Refining an antibody against the small subunit of a diol dehydratase

A surface crowded with carboxylates is hard to grip. Each one is well solvated, so a binder that covers it must replace the lost water with suitable partners while also accommodating any basic and hydrophobic neighbours. That is the problem posed by a mostly helical site on the diol dehydratase small subunit from Streptosporangiaceae.

The target sequence: MNRISPQTLRHQAEVALTHGNPQLAANFRRAAELATLSDEDVLRVYEALRPGRSKYDELSDLADWLEANGCPLTAALVREARDHPPTR

The starting antibody Fv, with heavy and light variable domains: VH: EVQLVESGGGLIQPGGSLRLSCAASGLTISDYSMHWVRQAPGKGLEWVSVLDDDGDTYYADSVKGRFTISRNNSKNTLYLQMNSLRAEDTAIYYCARASGSTIRSWGQGTLVTVSS VL: DIQMTQSPSSVSASVGDRVTITCRASQGRIIVVAWYQQKPGKAPQLLIYANSKLQSGVPPRFSGSGSGTDFTLTITSLQPEDFASYYCQQGFYGLPLTFGGGTKVEIK

The predicted pose of the binder on its target:
């Protein structure tokens, strides 16, 4: 698995901000967080975020775990998914 | 203020049955994962069962098939039906409210003694 | 199931001492850890959740740390009211919760 360093991704986030693209900056910052996790854990995050895959309290635990493991921005994304289930 | 008040404990012979109740106030129990956790005299905490906010139930292997967790939403009350009781089921039984897998509130406990 | 190995089983310490209690999970799965205090004759109370977050009303002398399989509760200046048993607990939604065996803290 090829991984871009967290530092490079944070730099790309700063570049995105200087070009007025805060959504792209947020995407790079979450990617920087995920670059610090094992491949297995990254796959669990993506699988949990698939529509209809995870219950409310499961996403709550995942977000708490992500926040405790240096991934607060990814935790916020998981909480957003928890709060907006797929069949709105 | 959240309060969880257990009742229904007592002395029972092996093979007997008891139903524990947990009356809740200050929260709506159907909004949360609700647990039973027990503690044998002088021992540590042992998880027993959960009824989650979607209505799914899970049990520790030591009680599976013998215990049933349930609730009555109109009474805001959680239950634990305990059948085929054994001496090793002797414990204080706590009702507990969780957020995710973390227990946020505990009741005072009710003592169940299973003895000849 | 994940086993939580908690140590020490007991500690005797003086007021003002630093006390450290550890829990080790048997597997490195995604889990969150909580710490509970139980005073004699009382129900447990939440101290720490999500590995390191203090529950509201818990004094700042309590702290939690750790990730992966190794987790620690620290009391930085032991007070007489801290005489209690302490339990770690791991969980993740959909899996059985498990508790450490407990640590009894006795104040000299």
């Amino acid at each position: 698995m090829n991984r871009i360093s967290p530092q490079t991704l944070r730099h790309q986030a700063e570049v995105a901000l200087t070009h007025g693209n805060p959504q792209l900056a947020a995407n790079f910052r979450r990617a920087a967080e995920l670059a610090t996790l094992s491949d297995e854990d990254v796959l669990r995050v993506y699988e949990a975020l698939r529509p209809g895959r995870s219950k409310y309290d499961e996403l709550s635990d995942l977000a708490d775990w992500l926040e405790a493991n240096g991934c607060p921005l990814t935790a916020a994304l998981v909480r957003e998914a928890r709060d907006h289930p797929p069949t709105r | 203020e959240v309060q969880l008040v257990e009742s229904g404990g007592g002395l029972i012979q092996p093979g007997g049955s008891l139903r524990l109740s947990c009356a809740a106030s200050g929260l709506t129990i159907s909004d949360y994962s609700m647990h039973w956790v027990r503690q044998a005299p002088g021992k540590g905490l042992e998880w027993v069962s959960v009824l989650d906010d979607d209505g799914d139930t899970y049990y520790a292997d030591s009680v599976k098939g013998r215990f049933t967790i349930s609730r009555n939403n109109s009474k805001n009350t959680l239950y634990l039906q305990m059948n085929s009781l054994r001496a090793e089921d002797t414990a204080i039984y706590y009702c507990a409210r969780a957020s995710g897998s973390t227990i946020r509130s505990w009741g005072q406990g009710t003592l169940v003694t299973v003895s000849s | 199931d994940i086993q939580m190995t908690q140590s020490p089983s007991s500690v005797s310490a003086s007021v003002g001492d630093r006390v450290t209690i550890t829990c080790r999970a048997s597997q490195g799965r995604i889990i969150v850890v909580a710490w509970y205090q139980q005073k004699p004759g009382k129900a447990p109370q939440l101290l720490i959740y999500a590995n390191s977050k203090l529950q509201s009303g818990v004094p700042p002398r309590f702290s939690g740390s750790g990730s992966g399989t190794d987790f620690t509760l620290t009391i930085t200046s032991l007070q007489p009211e801290d005489f209690a048993s302490y339990y770690c607990q791991q969980g993740f939604y959909g899996l059985p919760l498990t508790f450490g065996g407990g640590t009894k803290v006795e104040i000299k």

Numbering is sequential along each chain. All structures here are generated by a model, and their effects on binding are predicted from those interfaces rather than measured. Each round applies one or two swaps to the baseline, meaning the best design so far.

Round 1. Swapping S to Q at heavy position 101 (CDR-H3) and F to V at light position 92 (CDR-L3) is predicted to be very harmful. In the baseline, heavy S101 hydrogen bonds to target D61 through both backbone and side chain, while light F92 rests against target E58, D61 and L62. The variant cannot be placed reliably, and neither swap can be blamed alone.

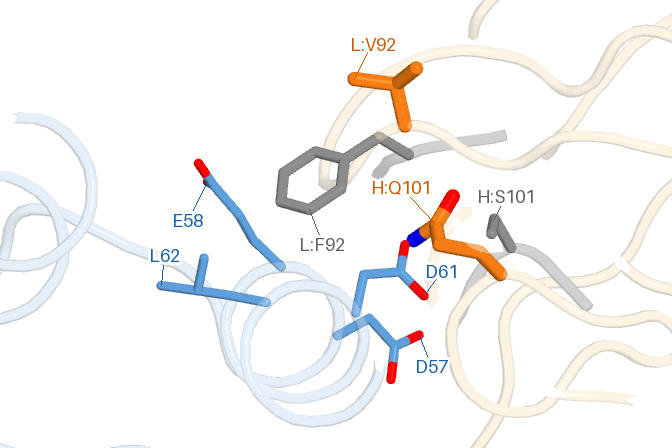
Heavy S to Q at 101 and light F to V at 92 are laid onto the earlier pose, with old side chains gray, new ones orange, and target D57, E58, D61 and L62 blue. Dashes in these pictures mark polar contacts in a single prediction; the text follows the consensus of the predictions, so the two can differ.

Round 2. With K to E at light position 53 (CDR-L2), the design ranks far lower. The lysine forms a salt bridge with target E67, although it also lies near the positive target R79. No dependable pose emerges for the glutamate. Repulsion from E67 probably outweighs any attraction to R79.

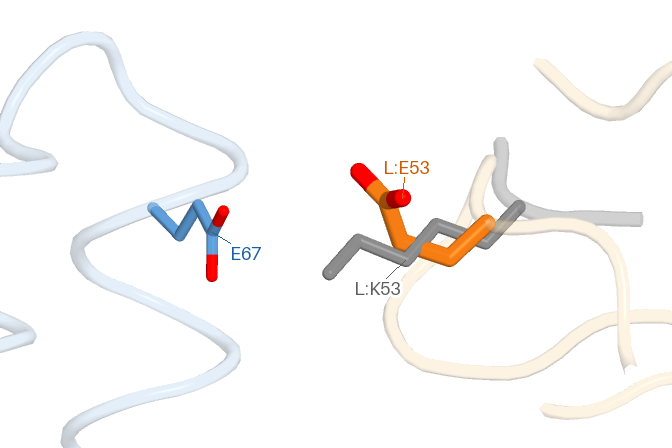
Light K to E at 53 is shown beside target E67.

Round 3. Two light chain swaps, I to L at position 30 (CDR-L1) and Y to S at position 93 (CDR-L3), are predicted to destabilize the complex. The isoleucine contacts target D41, R44 and W65, whereas leucine only grazes W65. The tyrosine covers target K55, D57 and E58 and makes a backbone hydrogen bond to D61, but serine holds no lasting contact. Lost packing at both positions is the likely cost.

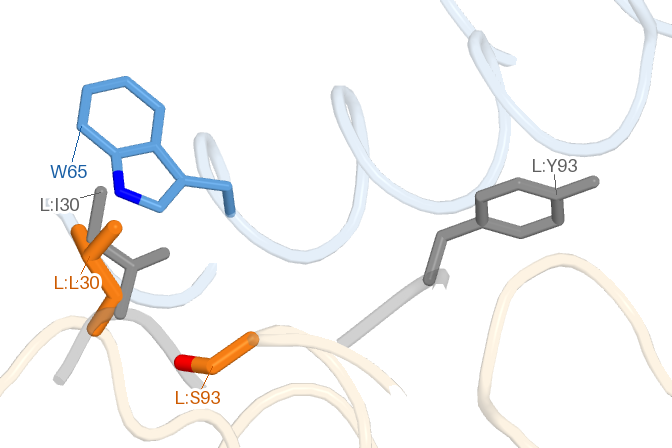
Light I to L at 30 and Y to S at 93 appear with target W65, the old binder laid onto the new pose.

Round 4. V to L at light position 32 (CDR-L1) is predicted to be helpful. Valine lies against target D64 and W65, and the longer leucine keeps both while reaching D61. Light K53 also gains a salt bridge to target D64. These gains apparently outweigh the loss of the heavy S33 hydrogen bond to target D57 and the heavy D52 and D56 salt bridges to target K55. This design becomes the baseline.

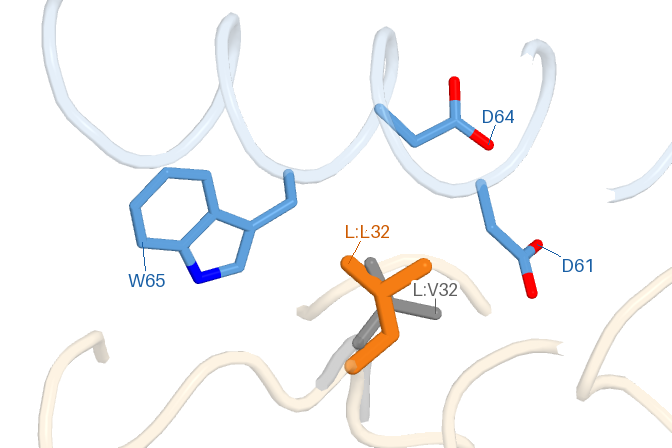
Light V to L at 32 is shown with target D61, D64 and W65.

Round 5. The swap of S to F at heavy position 101 ranks far lower than the new baseline. Serine's two hydrogen bonds to target D61 give way to an uncertain pose. Phenylalanine has no hydroxyl to offer the carboxylate, and its ring may be too bulky here.

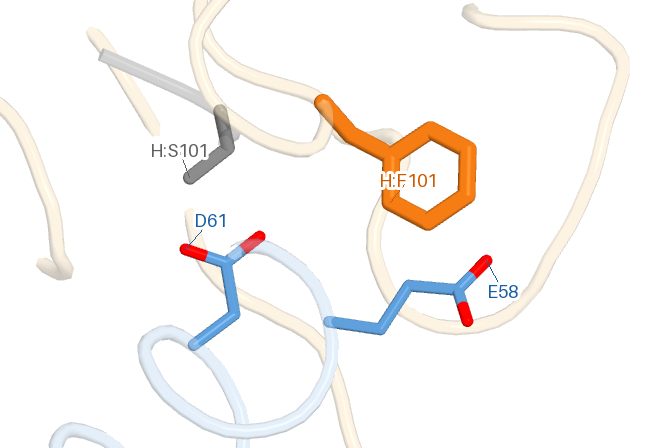
Heavy S to F at 101 is drawn near target E58 and D61.

Round 6. S to T at heavy position 101 is predicted to destabilize the complex greatly. Threonine retains a hydroxyl, yet it loses both hydrogen bonds and hardly meets target D61. The neighbouring heavy G100 also loses its backbone hydrogen bond to target D57. The fit seems so close that even one extra methyl disturbs the loop.

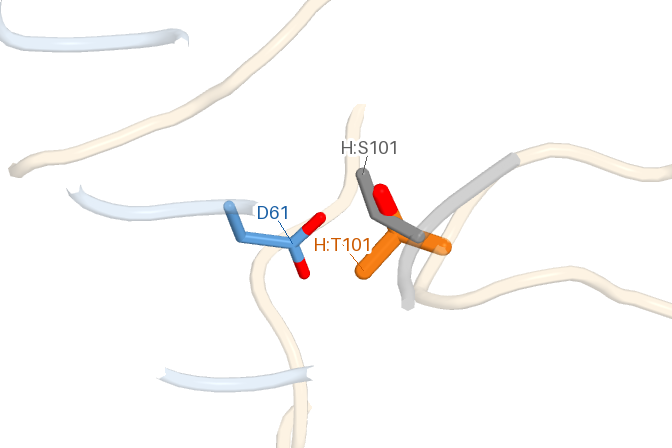
Heavy S to T at 101 is shown beside target D61.

Round 7. Combining A to D at light position 50 (CDR-L2) with Y to S at light position 93 ranks far lower. The alanine sits against target D64, so aspartate would probably bring two negative charges together. Serine removes the ring from a residue that spans target K55, D57, E58 and D61. Without a trustworthy pose, either explanation remains tentative.

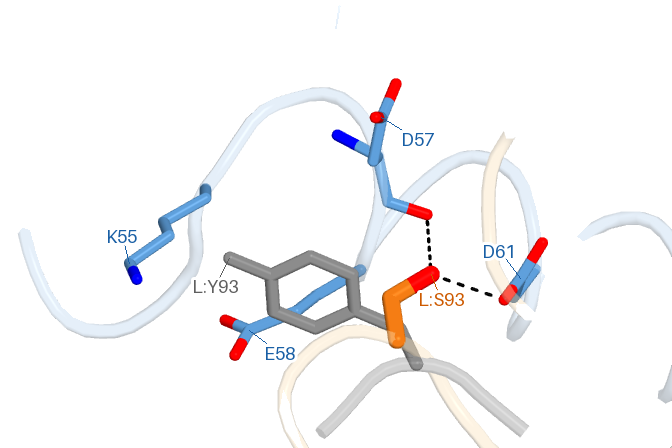
Light Y to S at 93 appears with target K55, D57, E58 and D61.

Round 8. S to K at heavy position 99 (CDR-H3), together with Y to R at light position 93, is predicted to be very harmful. The serine brushes target D57 and D61, while lysine finds no stable partner despite their opposite charge. Arginine keeps the backbone bond to target D61 and the contact with E58, and adds a hydrogen bond to target S54, but no longer covers K55 or D57. Added positive charge alone does not seem to satisfy this acidic site.

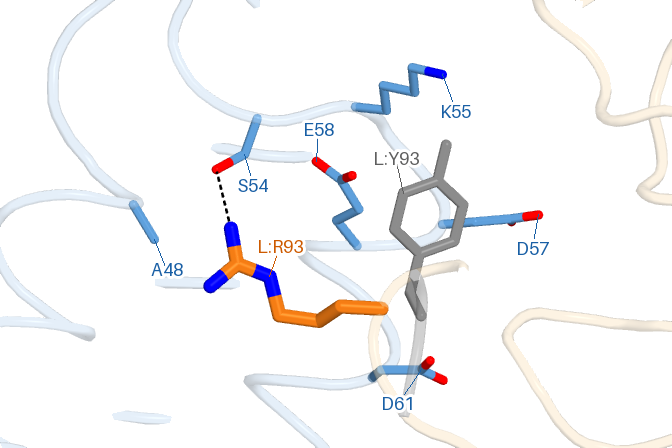
Light Y to R at 93 is drawn among target A48, S54, K55, D57, E58 and D61.

Round 9. When D to K at heavy position 54 (CDR-H2) accompanies Y to R at light position 93, the design ranks far lower. Heavy D54 leans on target K55 and forms a salt bridge with it, so lysine would likely turn attraction into repulsion. Losing the tyrosine's broad contact may add to the damage, but the variant's placement is too uncertain to tell.

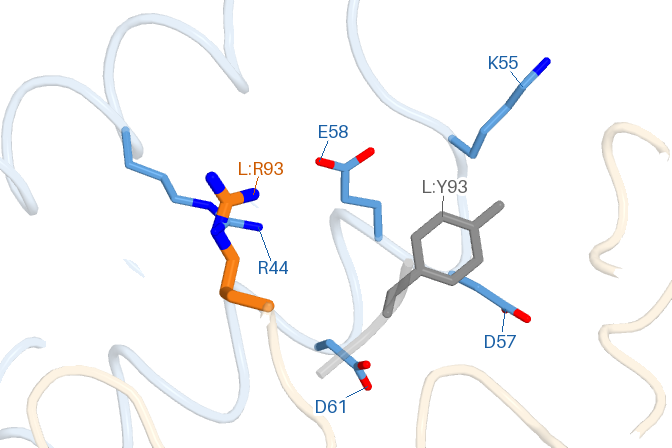
Light Y to R at 93 is laid onto the earlier pose, with target R44, K55, D57, E58 and D61.

Round 10. On its own, Y to H at light position 93 is predicted to be strongly destabilizing. Histidine gives up the tyrosine's contacts with target K55, D57, E58 and D61 and merely skims R44. Heavy S33, D52 and D56 regain their original polar contacts, while heavy D54 leaves target K55 and light A50 leaves target D64. This single swap isolates the tyrosine's importance and suggests that a smaller, more polar ring cannot hold the same arrangement.

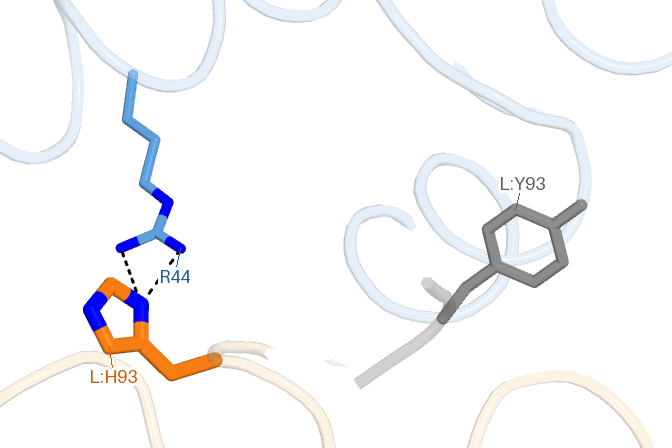
Light Y to H at 93 is shown with target R44, the old binder laid onto the new pose.

Round 11. Swapping G to N at heavy position 100 (CDR-H3) is predicted to be very harmful. Asparagine touches target S60 and hydrogen bonds to target D64, but glycine's backbone bond to target D57 disappears. That trade does not explain so large a drop. Perhaps the loop needs glycine's small size or backbone freedom.

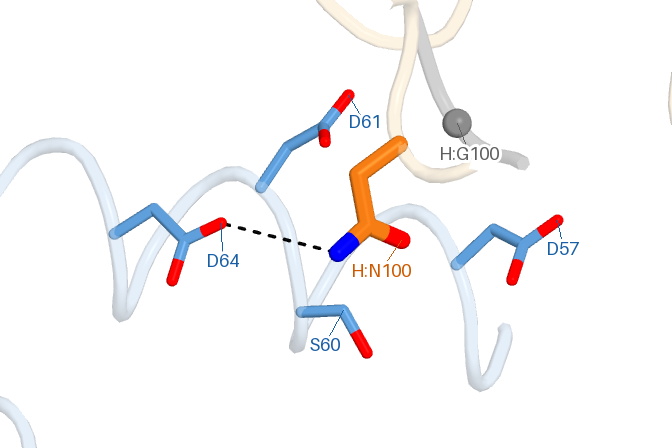
Heavy G to N at 100 appears with target D57, S60, D61 and D64.

Round 12. The design with N to K at light position 51 (CDR-L2) ranks lower. Asparagine scarcely reaches target A68, whereas lysine lies against it and hydrogen bonds to its backbone. However, light I30 loses contact with target D41, and light K53 loses its salt bridge to target D64. The local gain appears to cost more elsewhere.

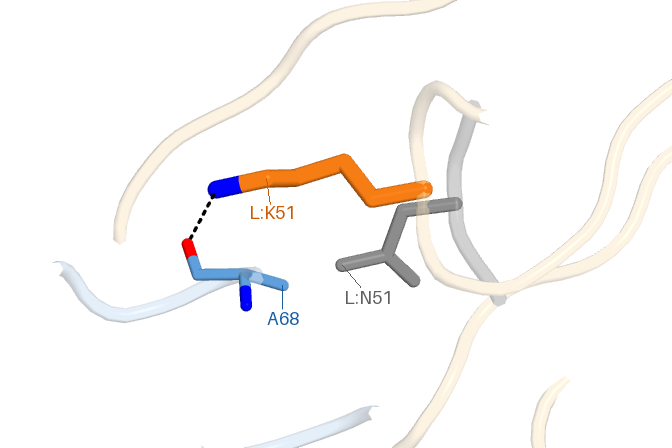
Light N to K at 51 is drawn beside target A68.

Round 13. I to V at light position 30 and L to M at light position 32 are together predicted to destabilize the complex severely. The shorter valine loses isoleucine's hold on target D41, R44 and W65. Methionine keeps target D61 and W65 but drops D64, which also loses its salt bridge with light K53. Light R29 now lies near the like charge of target R44. Either swap, or both, could be responsible.

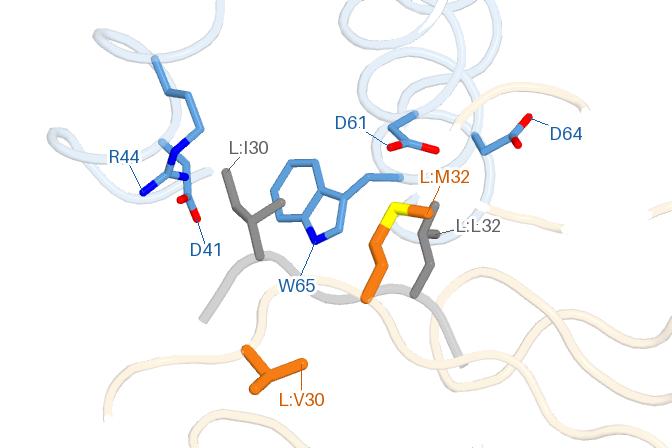
Light I to V at 30 and L to M at 32 are shown with target D41, R44, D61, D64 and W65.

Round 14. Pairing F to R at light position 92 with Y to S at light position 93 ranks far lower. Phenylalanine nestles against target R44, D61 and L62, while arginine only brushes D61. Serine still meets target D57 and E58 but loses K55 and the backbone bond to D61. Heavy D52 and D56 recover their salt bridges to target K55, apparently too little to replace two aromatic rings.

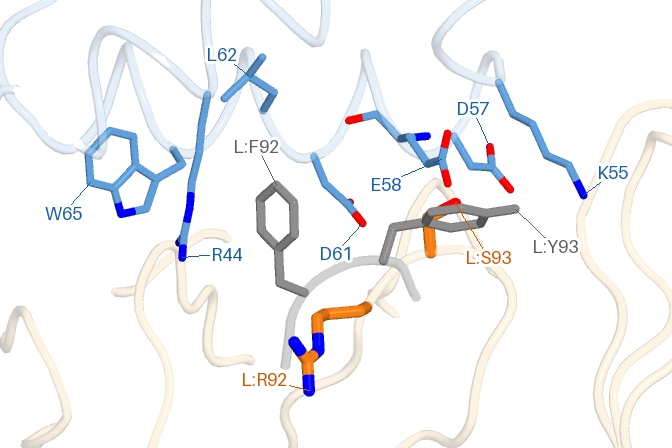
Light F to R at 92 and Y to S at 93 appear among target R44, K55, D57, E58, D61, L62 and W65.

Round 15. I to M at light position 30 and L to N at light position 32 are together predicted to stabilize the complex. Methionine keeps the contacts with target D41, R44 and W65 and extends to the hydrophobic L62. Asparagine gives up leucine's contact with target D64, but stays against W65 and hydrogen bonds to the backbone of D61. Longer reach and a well placed amide plausibly outweigh a lost salt bridge between heavy D54 and target K55, though neither swap earns separate credit. Both enter the baseline.

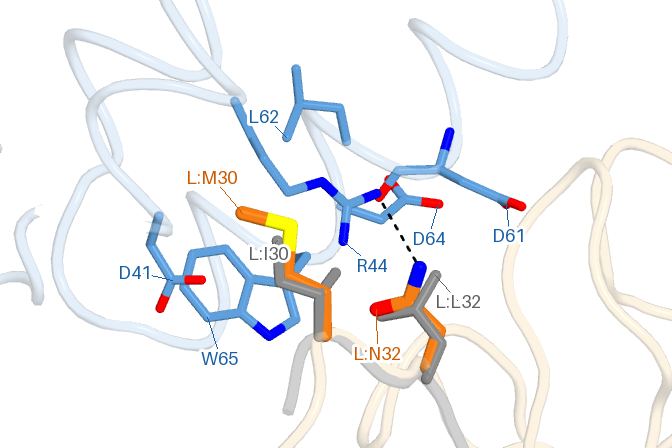
Light I to M at 30 and L to N at 32 are drawn with target D41, R44, D61, L62, D64 and W65.

The best design overall comes from round 15 and ranks far higher than the start, with a confidently modelled interface. Its net changes are I to M at light position 30 and V to N at light position 32.

Its sequence: VH: EVQLVESGGGLIQPGGSLRLSCAASGLTISDYSMHWVRQAPGKGLEWVSVLDDDGDTYYADSVKGRFTISRNNSKNTLYLQMNSLRAEDTAIYYCARASGSTIRSWGQGTLVTVSS VL: DIQMTQSPSSVSASVGDRVTITCRASQGRMINVAWYQQKPGKAPQLLIYANSKLQSGVPPRFSGSGSGTDFTLTITSLQPEDFASYYCQQGFYGLPLTFGGGTKVEIK

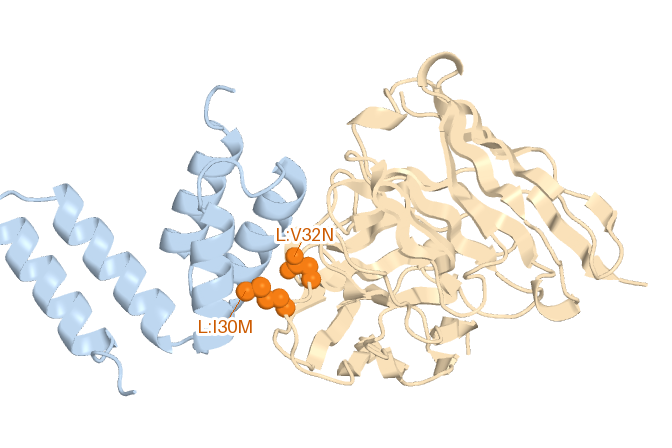
The whole final complex shows the target in pale blue and the binder in pale orange, with side chains that differ from the start as orange spheres.

The predictions favor a binder organized around target D61, with hydrogen bonds from heavy S101, light N32 and the backbone of light Y93. CDR-H3 does best with small residues, glycine at heavy 100 and serine at heavy 101. CDR-L3 does best with aromatic rings, clearly so for light Y93 and more tentatively for light F92, which is never swapped alone. Beside target W65, the favored pair is a long, flexible hydrophobic side chain at light 30 and an amide at light 32. Light K53 supplies positive charge for target D64 and E67.

The same predictions argue against enlarging heavy 100 or 101, replacing the CDR-L3 rings, or reversing the charge in an existing salt bridge. They also discourage trading established packing for extra polar contacts, since the heavy D52 and D56 salt bridges to target K55 appear in several designs that rank far lower and are absent from the best.